# Designing a nanobody against a STAS/SEC14 domain-containing protein

Target, a STAS/SEC14 domain-containing protein from Bacillaceae: MYTVKIIDKEEKIGMLKWEGMVKATEIDNATADLKELHKEFGDQKYYLMVDVKDLKVFSPDAKEKIVEQQKWIKSSLHVSAVVMDKKLIERQLKELGSRSSTDEIEIFFPAYEEALAYLEELASKKSS

Starting nanobody, numbered sequentially along the chain: QVQLVESGGGLAQAGGSLRLSCAASGRSLRYYTMAWFRQPPGKEREFVAAGLSVGSTTYYADSVKGRFTISRDNAKNTVYLQMNSLKPEDTAVYYCAAGNSYDVSDPENVDYWGQGTQVTVSS

This is the structural model for those sequences.
């Protein structure tokens, strides 16, 4: 299951959430929604919260789709803040980020509130 | 390949100051948390200081609070540790560390380590 929404339209902060078992078709649907979200930000670079606290597993073919999604989205983002409090899953996500080079613009937090405060601080400094 | 290279270590007198530098190369670490660890003679490696890549958030071990300051120059891809009011207990090999995690005080969250630089504080 996934959720795509806008957290703050004026500061250009969006959210992508993954829950449970994630399949390749859900990644394609999330990509379509992320394209619409980018249009809502006027096709400008934005900040992305990636909430994966409730993620259990990516299916094998979903891992390849995630790498492709990350390569595609990287140029649209200033930075992504990833929320995950389980080290084994975080390590797997860091591996995917290394394969797509999104690790250059992503940072992991154990809690949503810390990730949001970080993104809000960056957005208020207008890093363009 | 990412490389972290420390410099600025050496001999200091108690009450003196040193400034360590860590230059990063190979790829962008702009959004990585940068940290310093140290390993005193005959002891385990311990956390010293960390700073988030952008923003004002910094963390210090209690033993160095108020004496040490971590800072960063993203244009030079370099992190610094200003060490003031040095004590003989600060004698250690100091390591630069980087990870794309908020909390790099846990060495499991460190993705890259430097080679280390020796700091010796005489009484």
């Amino acid at each position: 299951m996934y959720t795509v929404k806008i957290i703050d339209k004026e500061e250009k902060i969006g959210m992508l959430k993954w829950e449970g078992m994630v399949k390749a078709t859900e990644i394609d649907n999330a990509t379509a929604d992320l394209k619409e979200l980018h249009k809502e930000f006027g096709d400008q670079k934005y900040y992305l919260m990636v909430d994966v606290k409730d993620l259990k597993v990516f299916s094998p073919d979903a891992k390849e789709k995630i790498v492709e999604q990350q390569k595609w989205i990287k140029s649209s983002l200033h930075v992504s803040a990833v929320v995950m409090d389980k080290k084994l899953i975080e390590r797997q996500l860091k591996e995917l980020g290394s394969r797509s080079s999104t690790d250059e613009i992503e940072i992991f937090f154990p809690a949503y509130e810390e990730a949001l405060a970080y993104l809000e601080e960056l957005a208020s400094k207008k890093s363009s | 390949q990412v490389q972290l290279v420390e410099s600025g270590g050496g001999l200091a007198q108690a009450g003196g100051s040193l400034r360590l530098s860590c230059a990063a190369s190979g790829r962008s670490l702009r959004y990585y948390t940068m940290a310093w660890f140290r390993q005193p003679p005959g002891k385990e490696r311990e956390f010293v200081a960390a700073g988030l890549s952008v923003g004002s958030t910094t963390y210090y071990a209690d033993s160095v609070k108020g004496r040490f300051t971590i800072s960063r120059d993203n244009a030079k891809n370099t992190v610094y540790l200003q060490m003031n009011s040095l004590k003989p207990e600060d004698t250690a090999v100091y390591y630069c560390a980087a990870g794309n995690s908020y909390d790099v005080s846990d060495p499991e969250n460190v993705d890259y380590w430097g080679q280390g630089t020796q700091v010796t504080v005489s009484s």

All structures and binding effects here are computed, not measured.

## Round 1

What do S53->G, G55->S and N109->D do? Binder S53 hydrogen-bonds to target Y118, G55 grazes target E121 and K125, and N109 grazes target K87, E90 and K94.

Prediction: A gain, and all three carry forward. G53 bonds to Y118 through its backbone, while S55 packs against Y118 and hydrogen-bonds to E121. D109 forms salt bridges with target K87 and R91, plausibly suiting that basic helix.

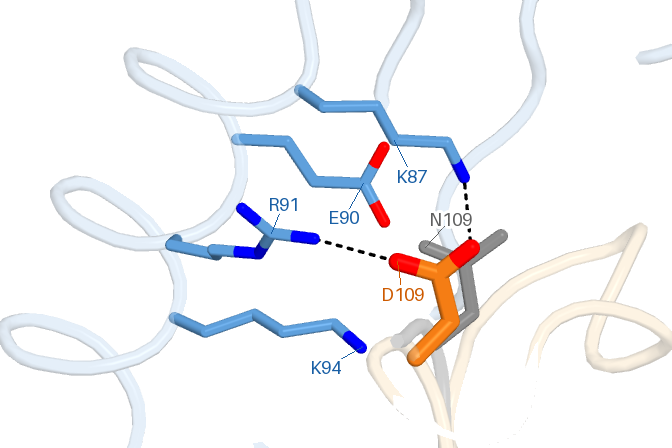
N109->D near target K87, E90, R91 and K94, with the old side chain gray, the new one orange and target residues blue. Here and below, any dashes link polar atoms that lie close in one sampled model; the text follows the consensus of the predictions, so the two can differ.

## Round 2

How do L52->F and G53->S fare? In CDR2, L52 rests on target F109 and Y118, and G53's backbone bonds to Y118.

Prediction: A loss against the baseline, the best design so far. F52 contacts target I107 instead, S53 makes no lasting contact, and binder Y31, Y32 and S56 lose hydrogen bonds. The added bulk may displace the loop.

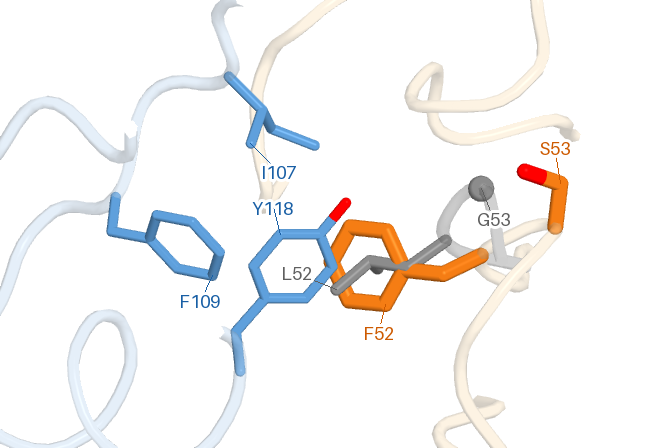
L52->F and G53->S with target I107, F109 and Y118.

## Round 3

What follows from Y32->W and V54->A? CDR1's Y32 hydrogen-bonds to target D103, while V54 packs against target L122 and bonds to K125 through its backbone.

Prediction: The pair brings a gain and joins the baseline. W32 lies against D103 and bonds to its backbone, and A54 keeps valine's contacts. The broader ring may help, though neither substitution is tested alone.

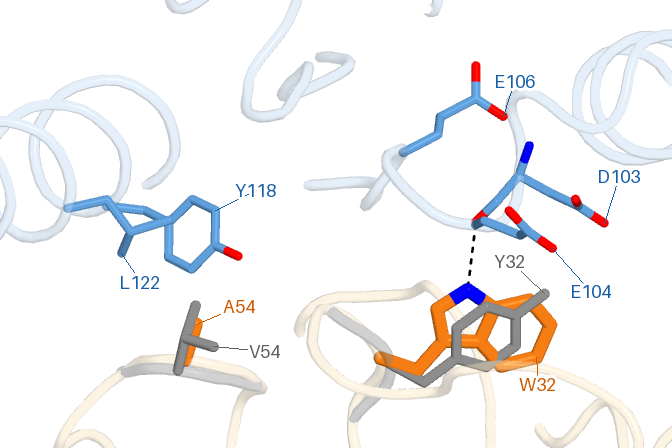
V54->A and Y32->W with target D103, Y118 and L122.

## Round 4

What about S55->G with T57->I? Binder S55 contacts target Y118 and hydrogen-bonds to E121, which T57 only brushes.

Prediction: This is a loss. Both new residues merely skim the target helix, and binder A54 loses its bond to K125. Serine's hydroxyl probably helps anchor CDR2.

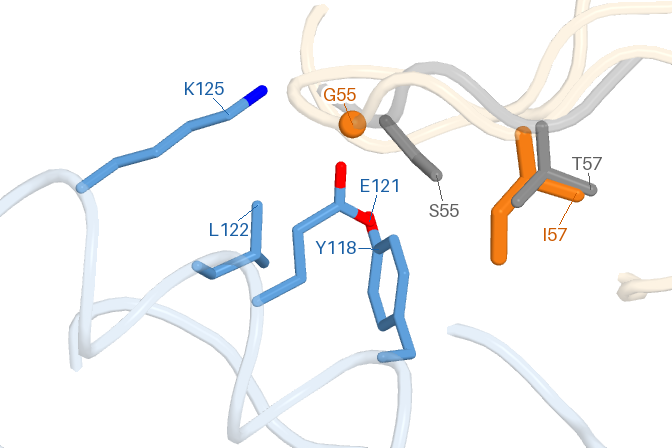
S55->G and T57->I beside target Y118, E121, L122 and K125.

## Round 5

How does the binder respond to T57->A and S101->F? T57 brushes target E121, and CDR3's S101 hydrogen-bonds to target E90 and K94.

Prediction: With a large loss. A57 has no stable contact, and F101 trades the hydrogen bonds for packing against target M84, E90 and F108. Binder A54 and D106 also lose interactions, suggesting the ring is too bulky here.

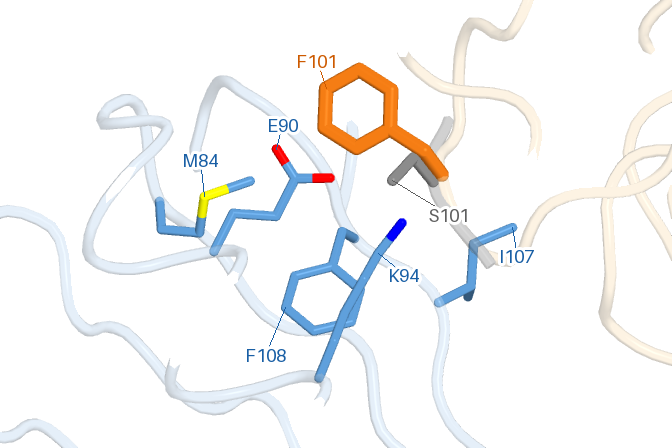
S101->F among target M84, E90, K94 and F108.

## Round 6

What comes of R27->V and N100->I? Binder R27 forms a salt bridge with target D103 and touches E104. N100 bonds to target E106's backbone, packs against F108 and pairs with it backbone to backbone.

Prediction: A large loss, with no reliable placement of the binder. Valine cannot form the salt bridge, nor isoleucine a side-chain hydrogen bond, so either could be responsible.

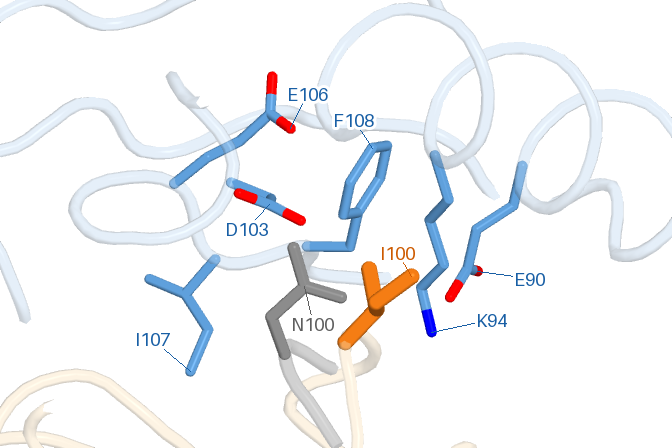
N100->I, overlaid on the baseline pose, near target E106 and F108.

## Round 7

What happens with N100->L and D109->P? Binder N100 holds the target strand at E106 and F108, and D109 forms a salt bridge with target K87.

Prediction: The loss is large and the binding mode uncertain. Leucine lacks asparagine's polar amide, while proline removes a charge and may distort CDR3.

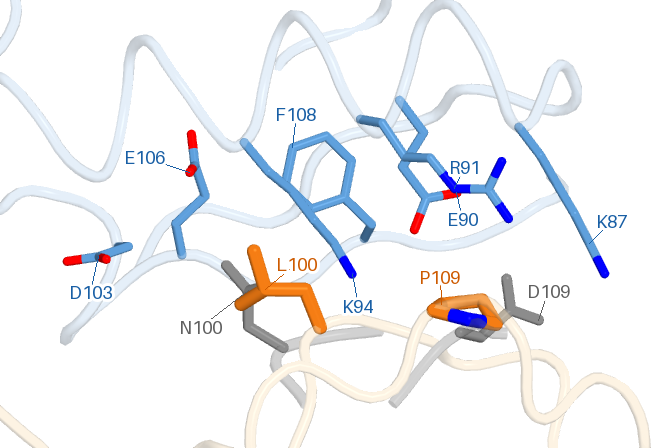
N100->L and D109->P, overlaid on the baseline pose, near target K87, E106 and F108.

## Round 8

Where do Y31->K and S101->L lead? Binder Y31 packs against target V79, I105 and L122, and S101 bonds to target E90 and K94.

Prediction: To a large loss, without a dependable pose. Lysine brings charge to a hydrophobic patch, and leucine may crowd position 101, as phenylalanine seemed to.

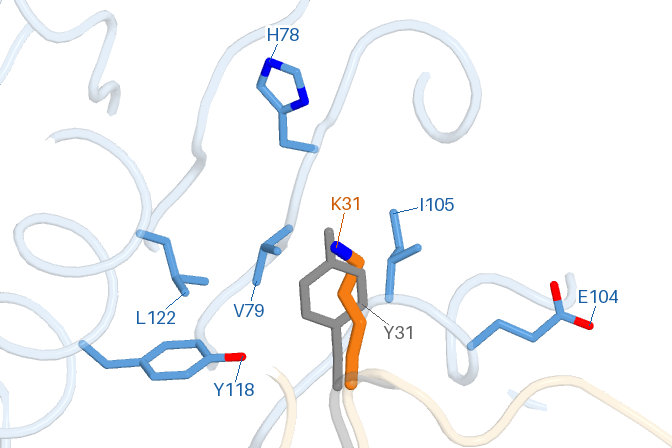
Y31->K near target V79, I105 and L122.

## Round 9

What is the effect of R27->G, T57->N and D109->G? Binder R27 and D109 form salt bridges with target D103 and K87 respectively, while T57 grazes E121.

Prediction: A large loss results. G27 and N57 make no persistent contact, and G109 bonds to target K94 through its backbone. Losing both salt bridges is a likely cause, perhaps compounded by glycine's flexibility.

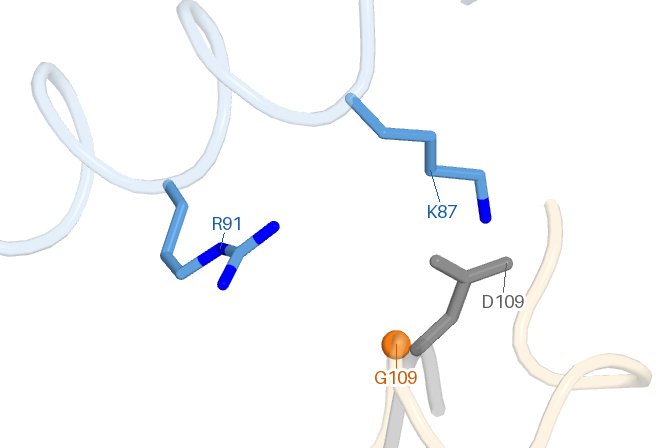
D109->G beside target K87 and R91.

## Round 10

How do R27->E, Y31->F and D109->E perform? Binder R27 pairs with target D103, Y31 covers the target's V79 patch, and D109 pairs with target K87.

Prediction: They give a large loss, and the complex cannot be modelled with confidence. Repulsion between E27 and target D103 and E104 is the likeliest explanation, but the two conservative substitutions may contribute.

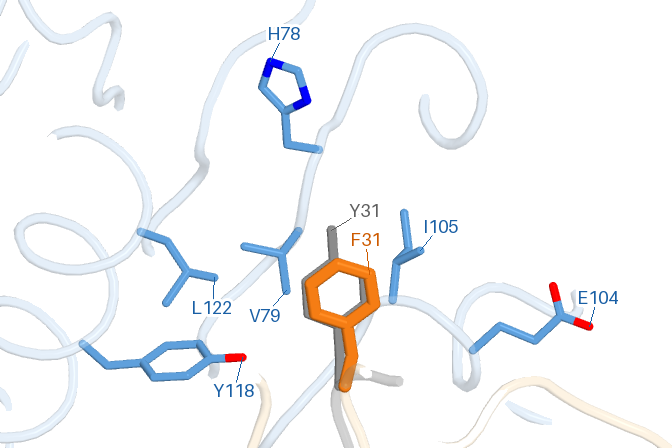
Y31->F, overlaid on the baseline pose, near target V79, I105 and L122.

## Round 11

What does Y102->A do alone? Binder Y102 pairs with target F108 backbone to backbone and packs against F109, P110 and E114.

Prediction: A gain, so A102 enters the baseline. It keeps the backbone pairing and the F109 contact. The ring appears dispensable, although the contacts do not explain why removing it helps.

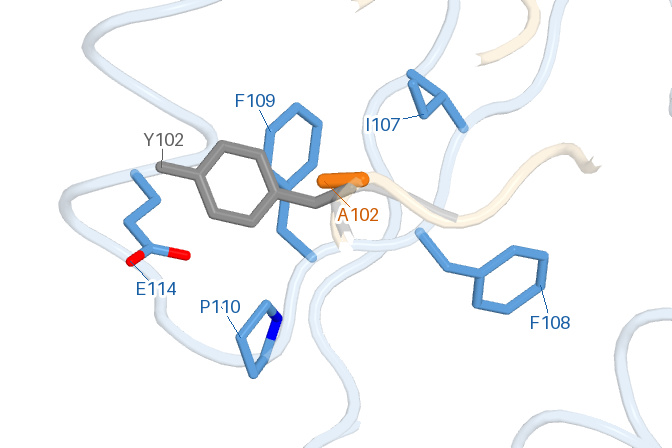
Y102->A beside target F108, F109, P110 and E114.

## Round 12

What about N100->M with D109->L? Binder N100 bonds to target K94, E106 and F108. D109 pairs with target K87 but lies near the like-charged E90.

Prediction: The result is a loss. M100 keeps the F108 backbone pairing but only packs against K94 and E106, and L109 rests on K87 without a salt bridge. Binder S101 also loses its hydrogen bonds. Packing seems a poor replacement for this polar network.

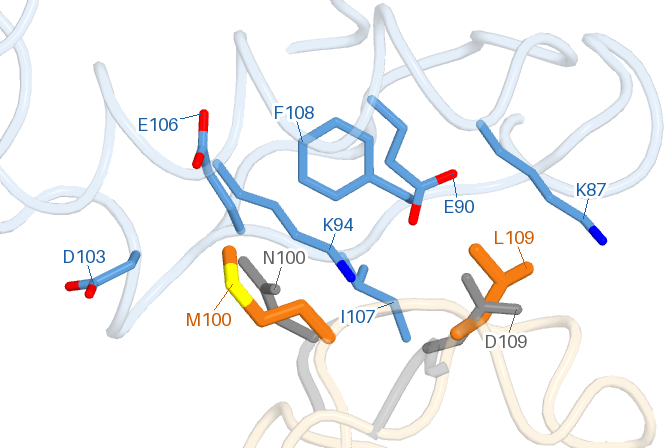
N100->M and D109->L with target K87, K94, E106 and F108.

## Round 13

How do S28->T and S55->M compare with the baseline? Binder S28 brushes target E104, and S55 contacts target Y118 and hydrogen-bonds to E121.

Prediction: They bring a loss. T28 makes no sustained contact. M55 packs against Y118, E121 and L122 without the hydrogen bond, while binder Y31 and A54 lose touch with L122. As in round 4, the missing hydroxyl may matter.

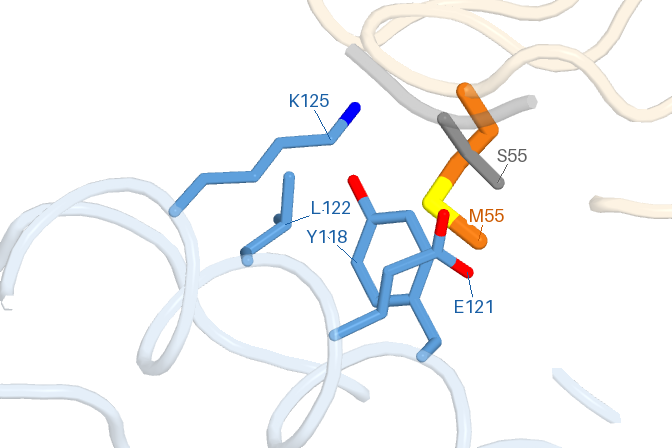
S55->M beside target Y118, E121 and L122.

## Round 14

What follows from S101->V and D109->Y? Binder S101 bonds to target E90 and K94, and D109 pairs with target K87.

Prediction: Essentially no change, so the baseline stands. V101 packs against target F108 and Y109 against K87, while binder E108 picks up a salt bridge with K87, perhaps compensating. Neither original side chain appears indispensable.

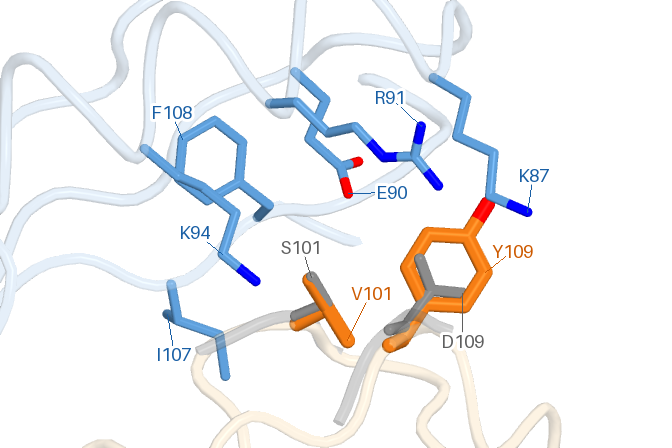
S101->V and D109->Y with target K87, E90, K94 and F108.

## Round 15

What do S101->T and V104->T do? Binder S101 bonds to target E90 and K94, whereas V104 has no regular target contact.

Prediction: A gain, and both are kept. T101 preserves the hydrogen bonds and T104 still makes no lasting contact. Binder Y31 reaches target I107, while G53 loses its Y118 bond. Threonine may combine serine's hydroxyl with valine's compact shape, though T104 could contribute indirectly.

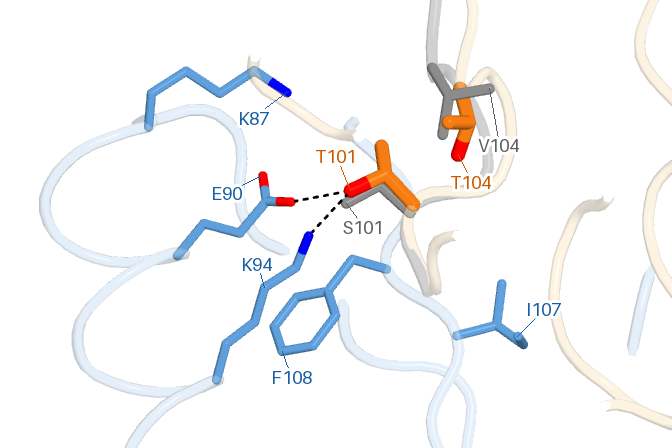
S101->T and V104->T near target E90, K94 and F108.

## Round 16

What comes of G53->I, N100->D and E108->K? Binder G53 grazes target Y118, N100 bonds to target E106 and F108, and E108 forms a salt bridge with target R91.

Prediction: A large loss, with no trustworthy pose. I53 may crowd CDR2, D100 lacks a side-chain donor for E106's backbone, and K108 could repel R91. Their effects cannot be separated.

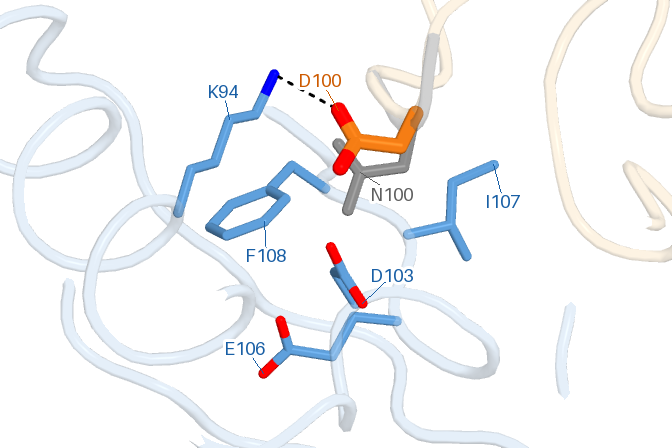
N100->D near target K94, E106 and F108.

## What the predictions favor

The best design comes from round 15, with a confidently modelled interface and a large predicted gain over the start. It carries Y32->W, S53->G, V54->A, G55->S, S101->T, Y102->A, V104->T and N109->D.

Final sequence: QVQLVESGGGLAQAGGSLRLSCAASGRSLRYWTMAWFRQPPGKEREFVAAGLGASSTTYYADSVKGRFTISRDNAKNTVYLQMNSLKPEDTAVYYCAAGNTADTSDPEDVDYWGQGTQVTVSS

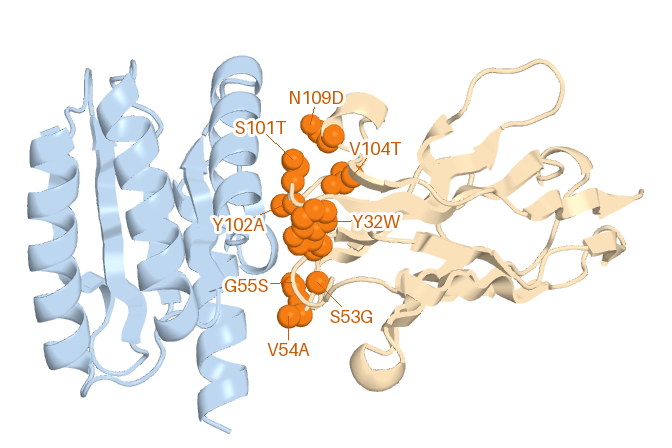
The final complex, with the target pale blue, the binder pale orange and side chains that differ from the start as orange spheres.

Most substitutions come in groups, so preferences at single positions are largely inferred. In CDR3, the predictions favor backbone pairing with target F108 through N100 and A102, with asparagine's amide reaching target E106. Position 101 suits a small residue, preferably threonine, beside target E90 and K94. Acidic E108 and D109 complement target R91 and K87, though 109 tolerates tyrosine alongside V101.

In CDR1, they favor R27 and W32 at target D103, and aromatic Y31 on the hydrophobic patch of target V79, I105, I107 and L122. In CDR2, they favor L52 against target F109 and Y118, small residues at 53 and 54, and serines at 55 and 56 bonding to target E121.

The predictions argue against replacing binder R27, Y31 or N100, adding bulk at 52, 53 or 101, removing the hydroxyl at 55, or placing like charges opposite target D103 or R91.